The starting design is an antibody Fv that sits across several strands and loops of its target, the 2-oxoglutarate carboxylase large subunit from Bacteroidia. Every structure and binding effect here is computed, not measured.

Target sequence: MEKKHQQEEYVDFVVTARKYKTLLTAKYKSRPMWHKPSAGDVVSHLPGTIIKIMVEEGQAVEAGQLLLIHEAMKMQNRVVAPISGVVVELNVKEGDKITKNHLMVKIESK

Starting design: VH: EVQLVQSGAEVKKPGSSVKVSCKASGYTFTDYVISWVRQAPGQGLEWMGVIYLARGKINYAQKFQGRVTITADESTSTAYMELSSLRSEDTAVYYCARRPITRPMAYIYWGQGTLVTVSS VL: NFMLTQPHSVSESPGKTVTISCTRSSGSSNIGIVQWYQQRPGSAPTTVIYEDDKRPSGVPDRFSGSIDSSSNSASLTISGLKTEDEADYYCQSRDTSTKAYVFGGGTKLTVL

In silico complex, binder last:
Amino acid sequence: MEKKHQQEEYVDFVVTARKYKTLLTAKYKSRPMWHKPSAGDVVSHLPGTIIKIMVEEGQAVEAGQLLLIHEAMKMQNRVVAPISGVVVELNVKEGDKITKNHLMVKIESK
Amino acid sequence: EVQLVQSGAEVKKPGSSVKVSCKASGYTFTDYVISWVRQAPGQGLEWMGVIYLARGKINYAQKFQGRVTITADESTSTAYMELSSLRSEDTAVYYCARRPITRPMAYIYWGQGTLVTVSS
Amino acid sequence: NFMLTQPHSVSESPGKTVTISCTRSSGSSNIGIVQWYQQRPGSAPTTVIYEDDKRPSGVPDRFSGSIDSSSNSASLTISGLKTEDEADYYCQSRDTSTKAYVFGGGTKLTVL
């Protein structure tokens, strides 16, 4: 099991880095509206591969609940829910190779 | 306790439609994901579609796209599956199956099944 | 679309161990999370394994599940076979690209 410090590092960077990367890489036509990241946004901190998805859209989750496994830098990392709520978007599928700053899961609190 | 109770057996003619109900009890209706699965006599299980009750999102199996309609009525805690343009090969036992969204995908519960017979 | 392949039938004697395989057809994705269902004749299916290797309450610990990622397969293992284990067994996974649920073809277990 991965140590707490590694997971905390992932979550912090995912929120911040996604915002900046999106602005740099998207053409203005594909950038209809910038939105401030919410506490329920689960964004990748590193490029990698989605190995396994434990949840589906419409599912209620608790903070700390395992959402998916992301392999980055040859390590399988447990990506967990930052808040309790309902999974309203699941923007990855198993086998996806994703970039840094990809919004993988969106959770809305109830 | 948690129960899924389905409507009774039906006999239908080719070209007609059938609507099977699945009433849930025991917990808040929107806390569940409901799938519909059928089984023809002597055959395996075949997934037809799923409804995510909290947001009403629906996914259908490609084979049934255009013939199947899944709905739900929160006020009666009942999910429905309607299959149209029935043919003899639609003769099967139709099951609803659910899992709670408030727990890991831990407990899949099945209704008792509804036999639908399509014959001329 | 991906498929889940199971042997059509397996048989084994009481007290012995049987393993039922479930293999995803080739493709770019791994098999994913696997559930296993038991269906006795004339009855609705019941869950014996969920999330690869977890047992619902009331399922004996002689039922176990495993995943082999290298072969893109799952296995249901039943040790200490009893005559009441005679049933059809289905694996199930989800295709995360289409959000479809996929069942294996089923395996008839005979306990002789």

Numbering is sequential along each chain. Target Glu56 forms salt bridges with VH Arg99 and VL Arg94, and hydrogen bonds with VH Tyr52 and VL Tyr101. Target Glu57 pairs with VH Lys57 and VL Lys99, and target Lys52 with VL Asp52. Each candidate is built on the reference, the best design so far, and its swaps carry forward only if it improves on that design.

With VH p.Lys57His + VL p.Gly32Glu, the modelled interaction gets much weaker. Mostly neutral histidine is unlikely to keep the CDR-H2 salt bridge to target Glu57, while CDR-L1 gains an acid near target Lys52 and Glu94. No reliable pose emerges, and neither swap can be singled out.

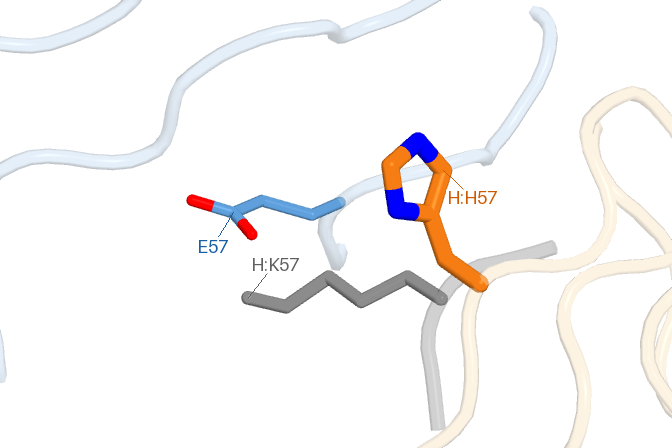
VH p.Lys57His near target Glu57, overlaid on the reference pose, with the old side chain gray, the new one orange and the target blue. In every panel, a dashed line is a polar contact in that particular model; a bond that most other predictions lack is treated as absent in the text.

VH p.Arg99Tyr + VL p.Asp52Met + VL p.Lys99Val is strongly disfavored by the calculation. The old residues, in CDR-H3, L2 and L3, pair with target Glu56, Lys52 and Glu57 respectively. Losing these charges together plausibly explains the result, though the new geometry is uncertain.

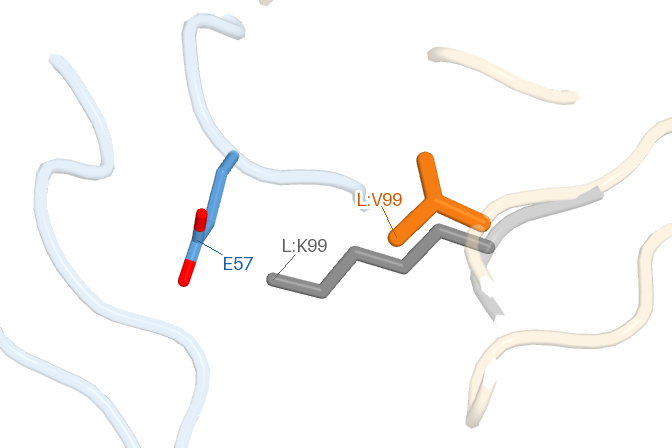
VL p.Lys99Val near target Glu57, overlaid on the reference pose.

VL p.Ile33Asp gives a far poorer predicted binder. This CDR-L1 isoleucine rests against target Met54. The candidate cannot be placed reliably, but a charged group probably suits that nonpolar neighbor badly.

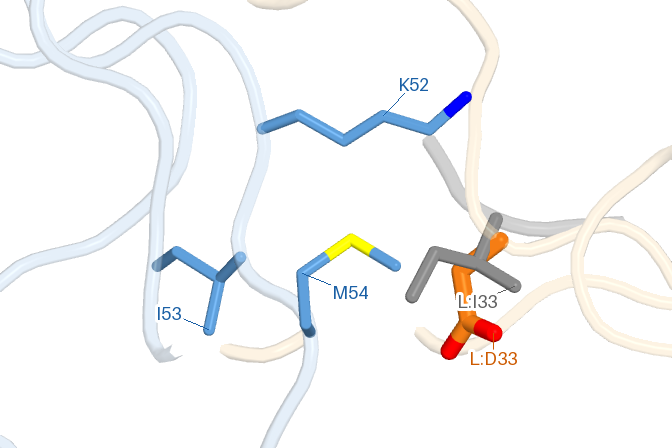
VL p.Ile33Asp on the reference pose, with target Lys52, Ile53 and Met54.

Also in CDR-L1, VL p.Asn30Asp is predicted to bind more weakly. Asparagine only grazes target Ile51 and Glu94. Repulsion from that glutamate is possible, with no dependable pose to confirm it.

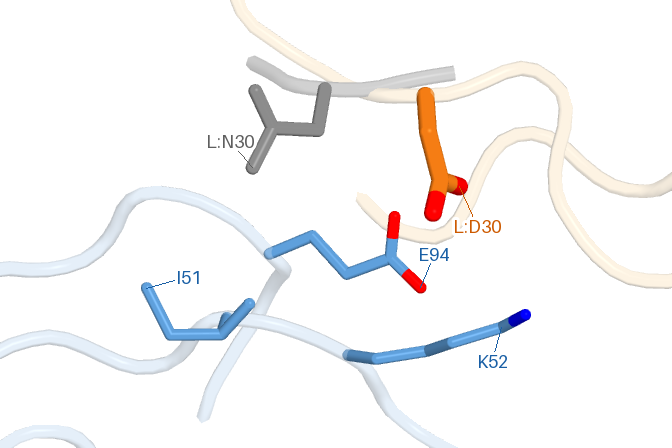
VL p.Asn30Asp beside target Ile51, Lys52 and Glu94.

The calculation disfavors VL p.Ser97Tyr. The small CDR-L3 serine lies against target Lys93, where a ring may not fit, although the tyrosine's placement is unresolved.

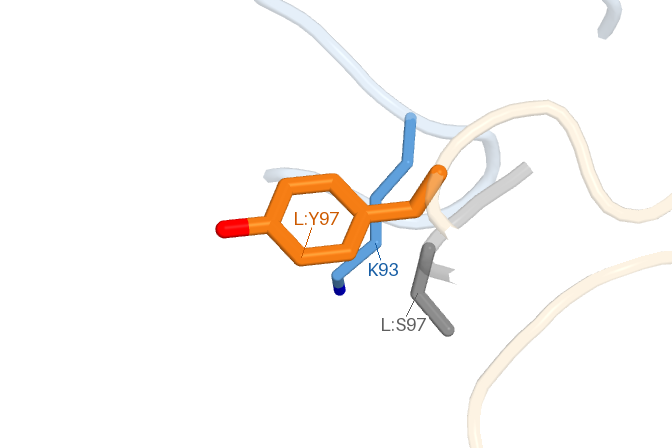
VL p.Ser97Tyr beside target Lys93.

VL p.Ile33Gln + VL p.Tyr101Asn is predicted to destabilize the complex greatly. Glutamine puts a polar group where isoleucine meets target Met54, and asparagine may be too short to keep the CDR-L3 hydrogen bond to target Glu56. Both are inferences, since the pose is uncertain.

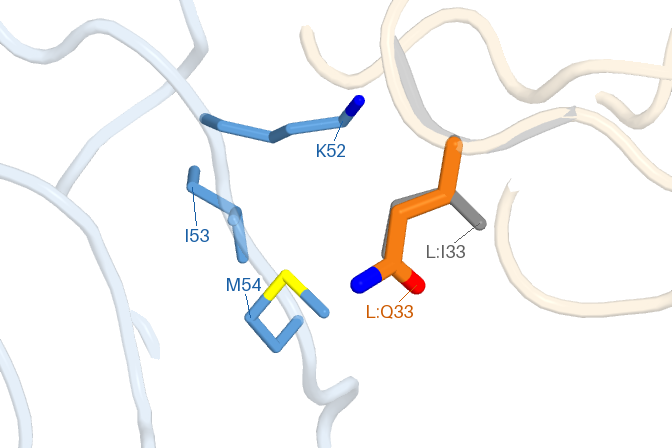
VL p.Ile33Gln on the reference pose, with target Lys52, Ile53 and Met54.

VL p.Asp52Ser makes the modelled interaction much weaker. Serine lacks the charge for the CDR-L2 salt bridge to target Lys52. No trustworthy pose results, but this single swap suggests that the pairing matters.

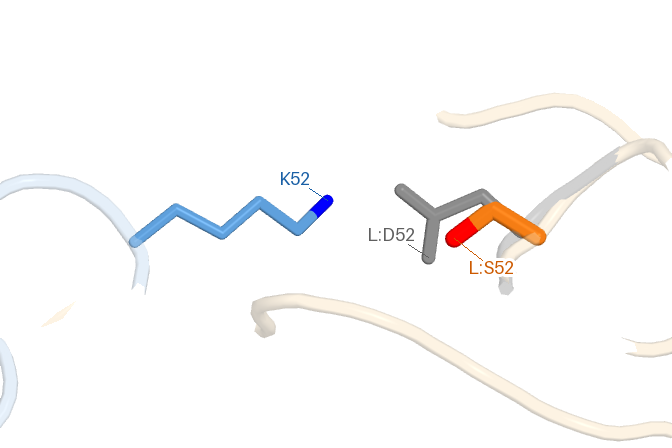
VL p.Asp52Ser near target Lys52, overlaid on the reference pose.

VH p.Ile101Leu leaves predicted binding about the same. In CDR-H3, isoleucine lies against target Ala60, and their backbones share a hydrogen bond. Leucine only brushes that alanine, so the contacts do not explain the tolerance.

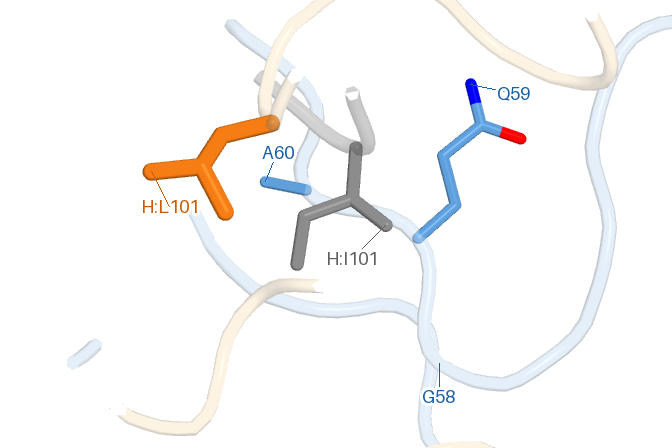
VH p.Ile101Leu with target Gly58, Gln59 and Ala60.

The calculation is essentially indifferent to VH p.Arg99Lys. Lysine keeps the salt bridge to target Glu56, although the pose shifts and VH Tyr52 loses its hydrogen bond to that residue. Either positive side chain appears to serve, and the reference retains arginine.

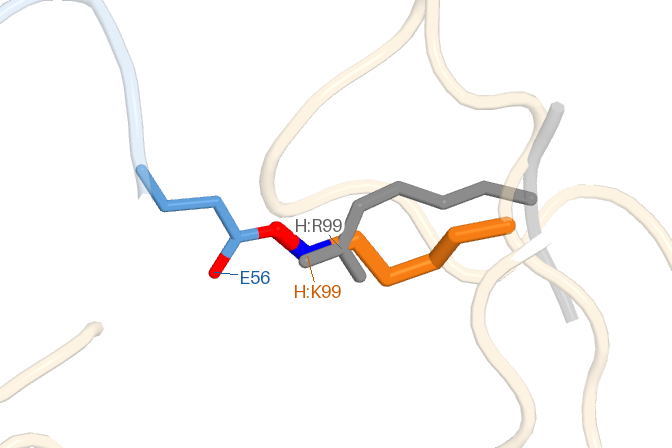
VH p.Arg99Lys at target Glu56, with the old binder overlaid on the new pose.

VH p.Lys57His + VL p.Thr96Trp is predicted to bind far more weakly. The lysine pairs with target Glu57, while the CDR-L3 threonine nestles among target Ile53, Lys93 and Glu94, hydrogen bonding to the Glu94 backbone. Tryptophan may overfill this spot, but the pose is unreliable and the two effects cannot be separated.

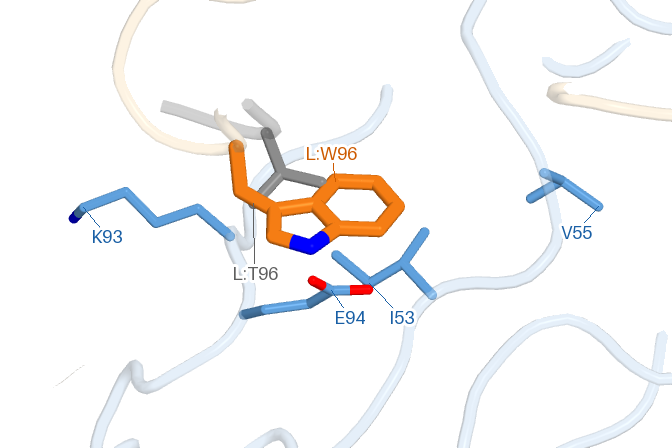
VL p.Thr96Trp on the reference pose, with target Ile53, Val55, Lys93 and Glu94.

With VL p.Ser29Gly, the modelled interaction holds steady. CDR-L1 loses a hydrogen bond to the backbone of target Glu94, which apparently contributes little.

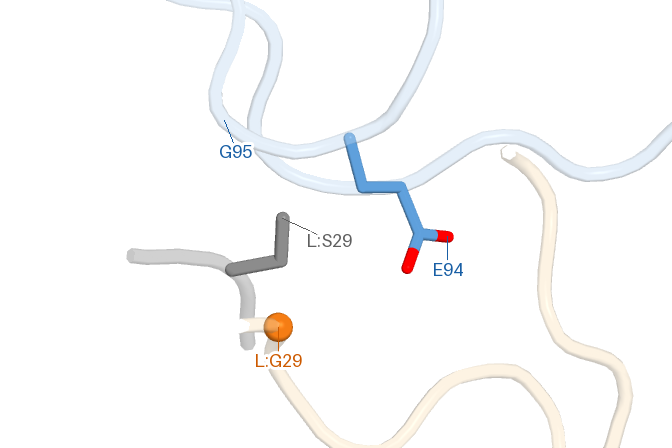
VL p.Ser29Gly beside target Glu94 and Gly95.

VH p.Arg55Met + VH p.Ile108Asp + VL p.Ser29Gly is favored by the calculation and replaces the starting design as the reference. In CDR-H2, arginine only skims target Val88 and Glu108, whereas methionine settles against target Gly58. VH position 108, in CDR-H3, has no lasting target contact before or after. The hydrogen bonds from VL Ser29 and VH Tyr52 both disappear. Since the VL swap is neutral alone, the gain probably involves one or both VH swaps.

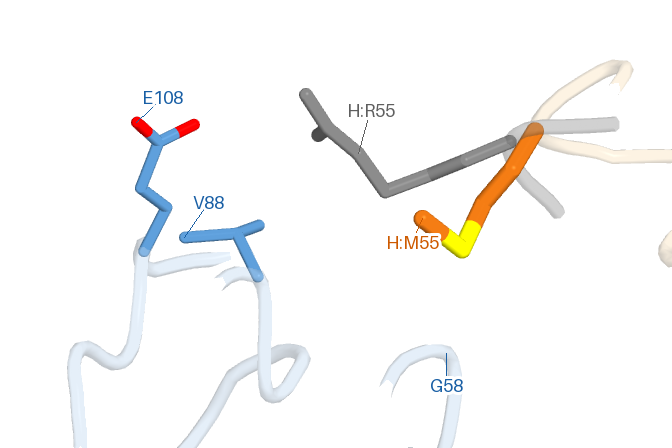
VH p.Arg55Met with target Gly58, Val88 and Glu108.

On this reference, VL p.Asp52Ser yields a much poorer predicted binder. Again the acidic partner of target Lys52 is gone and no convincing pose forms, so the need for it seems to hold in both backgrounds.

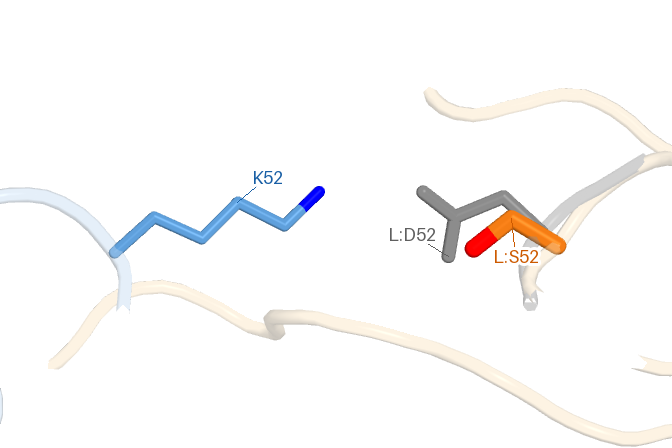
VL p.Asp52Ser near target Lys52, overlaid on the reference pose.

VL p.Asn30Thr makes no appreciable difference to predicted binding. In the current reference, asparagine hydrogen bonds to the backbone of target Ile51. Threonine makes only glancing contact with target Ile51 and Glu94, while VL Ile33 gains packing against target Lys52, perhaps compensating.

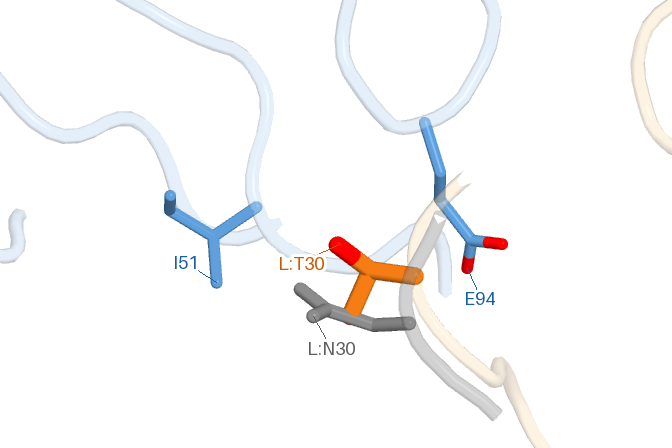
VL p.Asn30Thr beside target Ile51 and Glu94.

VH p.Lys57Gln + VH p.Arg99Leu is predicted to destabilize the complex severely. The swaps remove positive partners of target Glu57 and Glu56, leaving no well-defined pose. Given that lysine is tolerated at VH position 99, losing the charge there is a plausible cause, though not an isolated one.

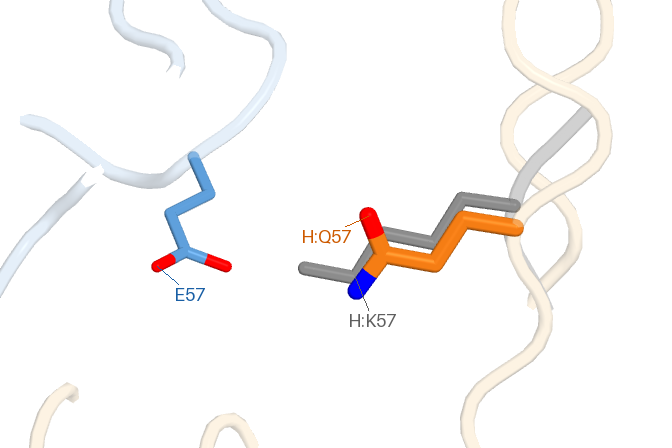
VH p.Lys57Gln near target Glu57, overlaid on the reference pose.

VH p.Ala106Gly is predicted to bind much more tightly and becomes the reference. Neither residue at this CDR-H3 position makes a stable target contact. Elsewhere, VH Pro104 now meets target Val55, VL Ile33 meets target Lys52, and VH Tyr52 regains its hydrogen bond to target Glu56. VL Asn30 loses its bond to target Ile51, and VL Arg94 its packing against target Glu56. Glycine's small size and backbone freedom may let the loop settle better.

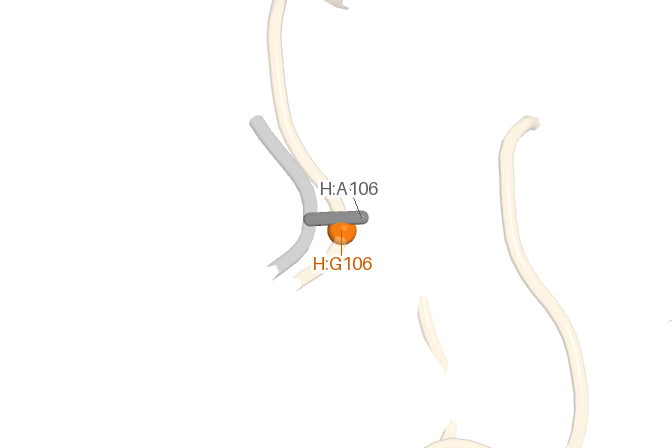
VH p.Ala106Gly, with no target residue close enough to draw.

With VH p.Tyr52Asn + VH p.Lys57Ile, the modelled interaction gets stronger, and both CDR-H2 swaps are kept. Tyrosine's hydrogen bond and packing at target Glu56 give way to faint asparagine contacts with target Glu57 and Gly58. Isoleucine leans against target Glu57 in place of the salt bridge, and VH Met55 reaches target Val88. Better packing may outweigh the lost polar contacts. Neither swap earns the credit alone, but the lysine is dispensable in this setting.

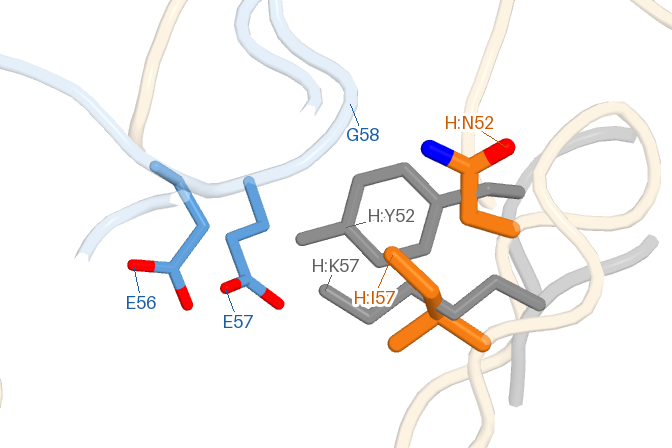
VH p.Tyr52Asn + VH p.Lys57Ile with target Glu56, Glu57 and Gly58.

This candidate is the best of the series and a far better predicted binder than the start. It carries VH p.Tyr52Asn + VH p.Arg55Met + VH p.Lys57Ile + VH p.Ala106Gly + VH p.Ile108Asp + VL p.Ser29Gly.

Final design: VH: EVQLVQSGAEVKKPGSSVKVSCKASGYTFTDYVISWVRQAPGQGLEWMGVINLAMGIINYAQKFQGRVTITADESTSTAYMELSSLRSEDTAVYYCARRPITRPMGYDYWGQGTLVTVSS VL: NFMLTQPHSVSESPGKTVTISCTRSSGSGNIGIVQWYQQRPGSAPTTVIYEDDKRPSGVPDRFSGSIDSSSNSASLTISGLKTEDEADYYCQSRDTSTKAYVFGGGTKLTVL

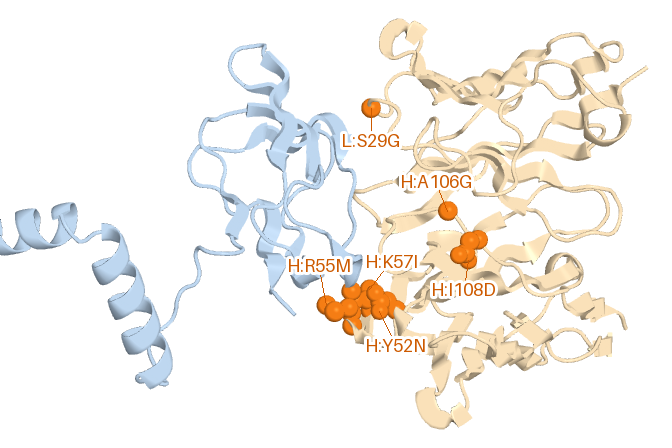
The whole final complex, with the target pale blue, the binder pale orange and side chains that differ from the start as orange spheres.

Against this target, the predictions favor matched charges: VL Asp52 at target Lys52, VL Lys99 at target Glu57, and VL Arg94 at target Glu56, supported by a hydrogen bond from VL Tyr101. Of these, only the aspartate is tested alone. A positive residue at VH position 99 also looks prudent, although its salt bridge is not among the final contacts.

Around these charges, the predictions favor nonpolar packing: VL Ile33 and VH Pro104 at target Met54, VH Ile101 at target Ala60, VH Ile57 at target Glu57, and VH Met55 across target Gly58, Val86 and Val88. They also favor glycine at VH position 106 and small polar residues at VL positions 96 and 97, beside target Lys93. The changes to avoid are removing the acid at VL position 52, adding one at VL position 30 or 33, and placing a bulky ring at VL position 97 or, less certainly, 96.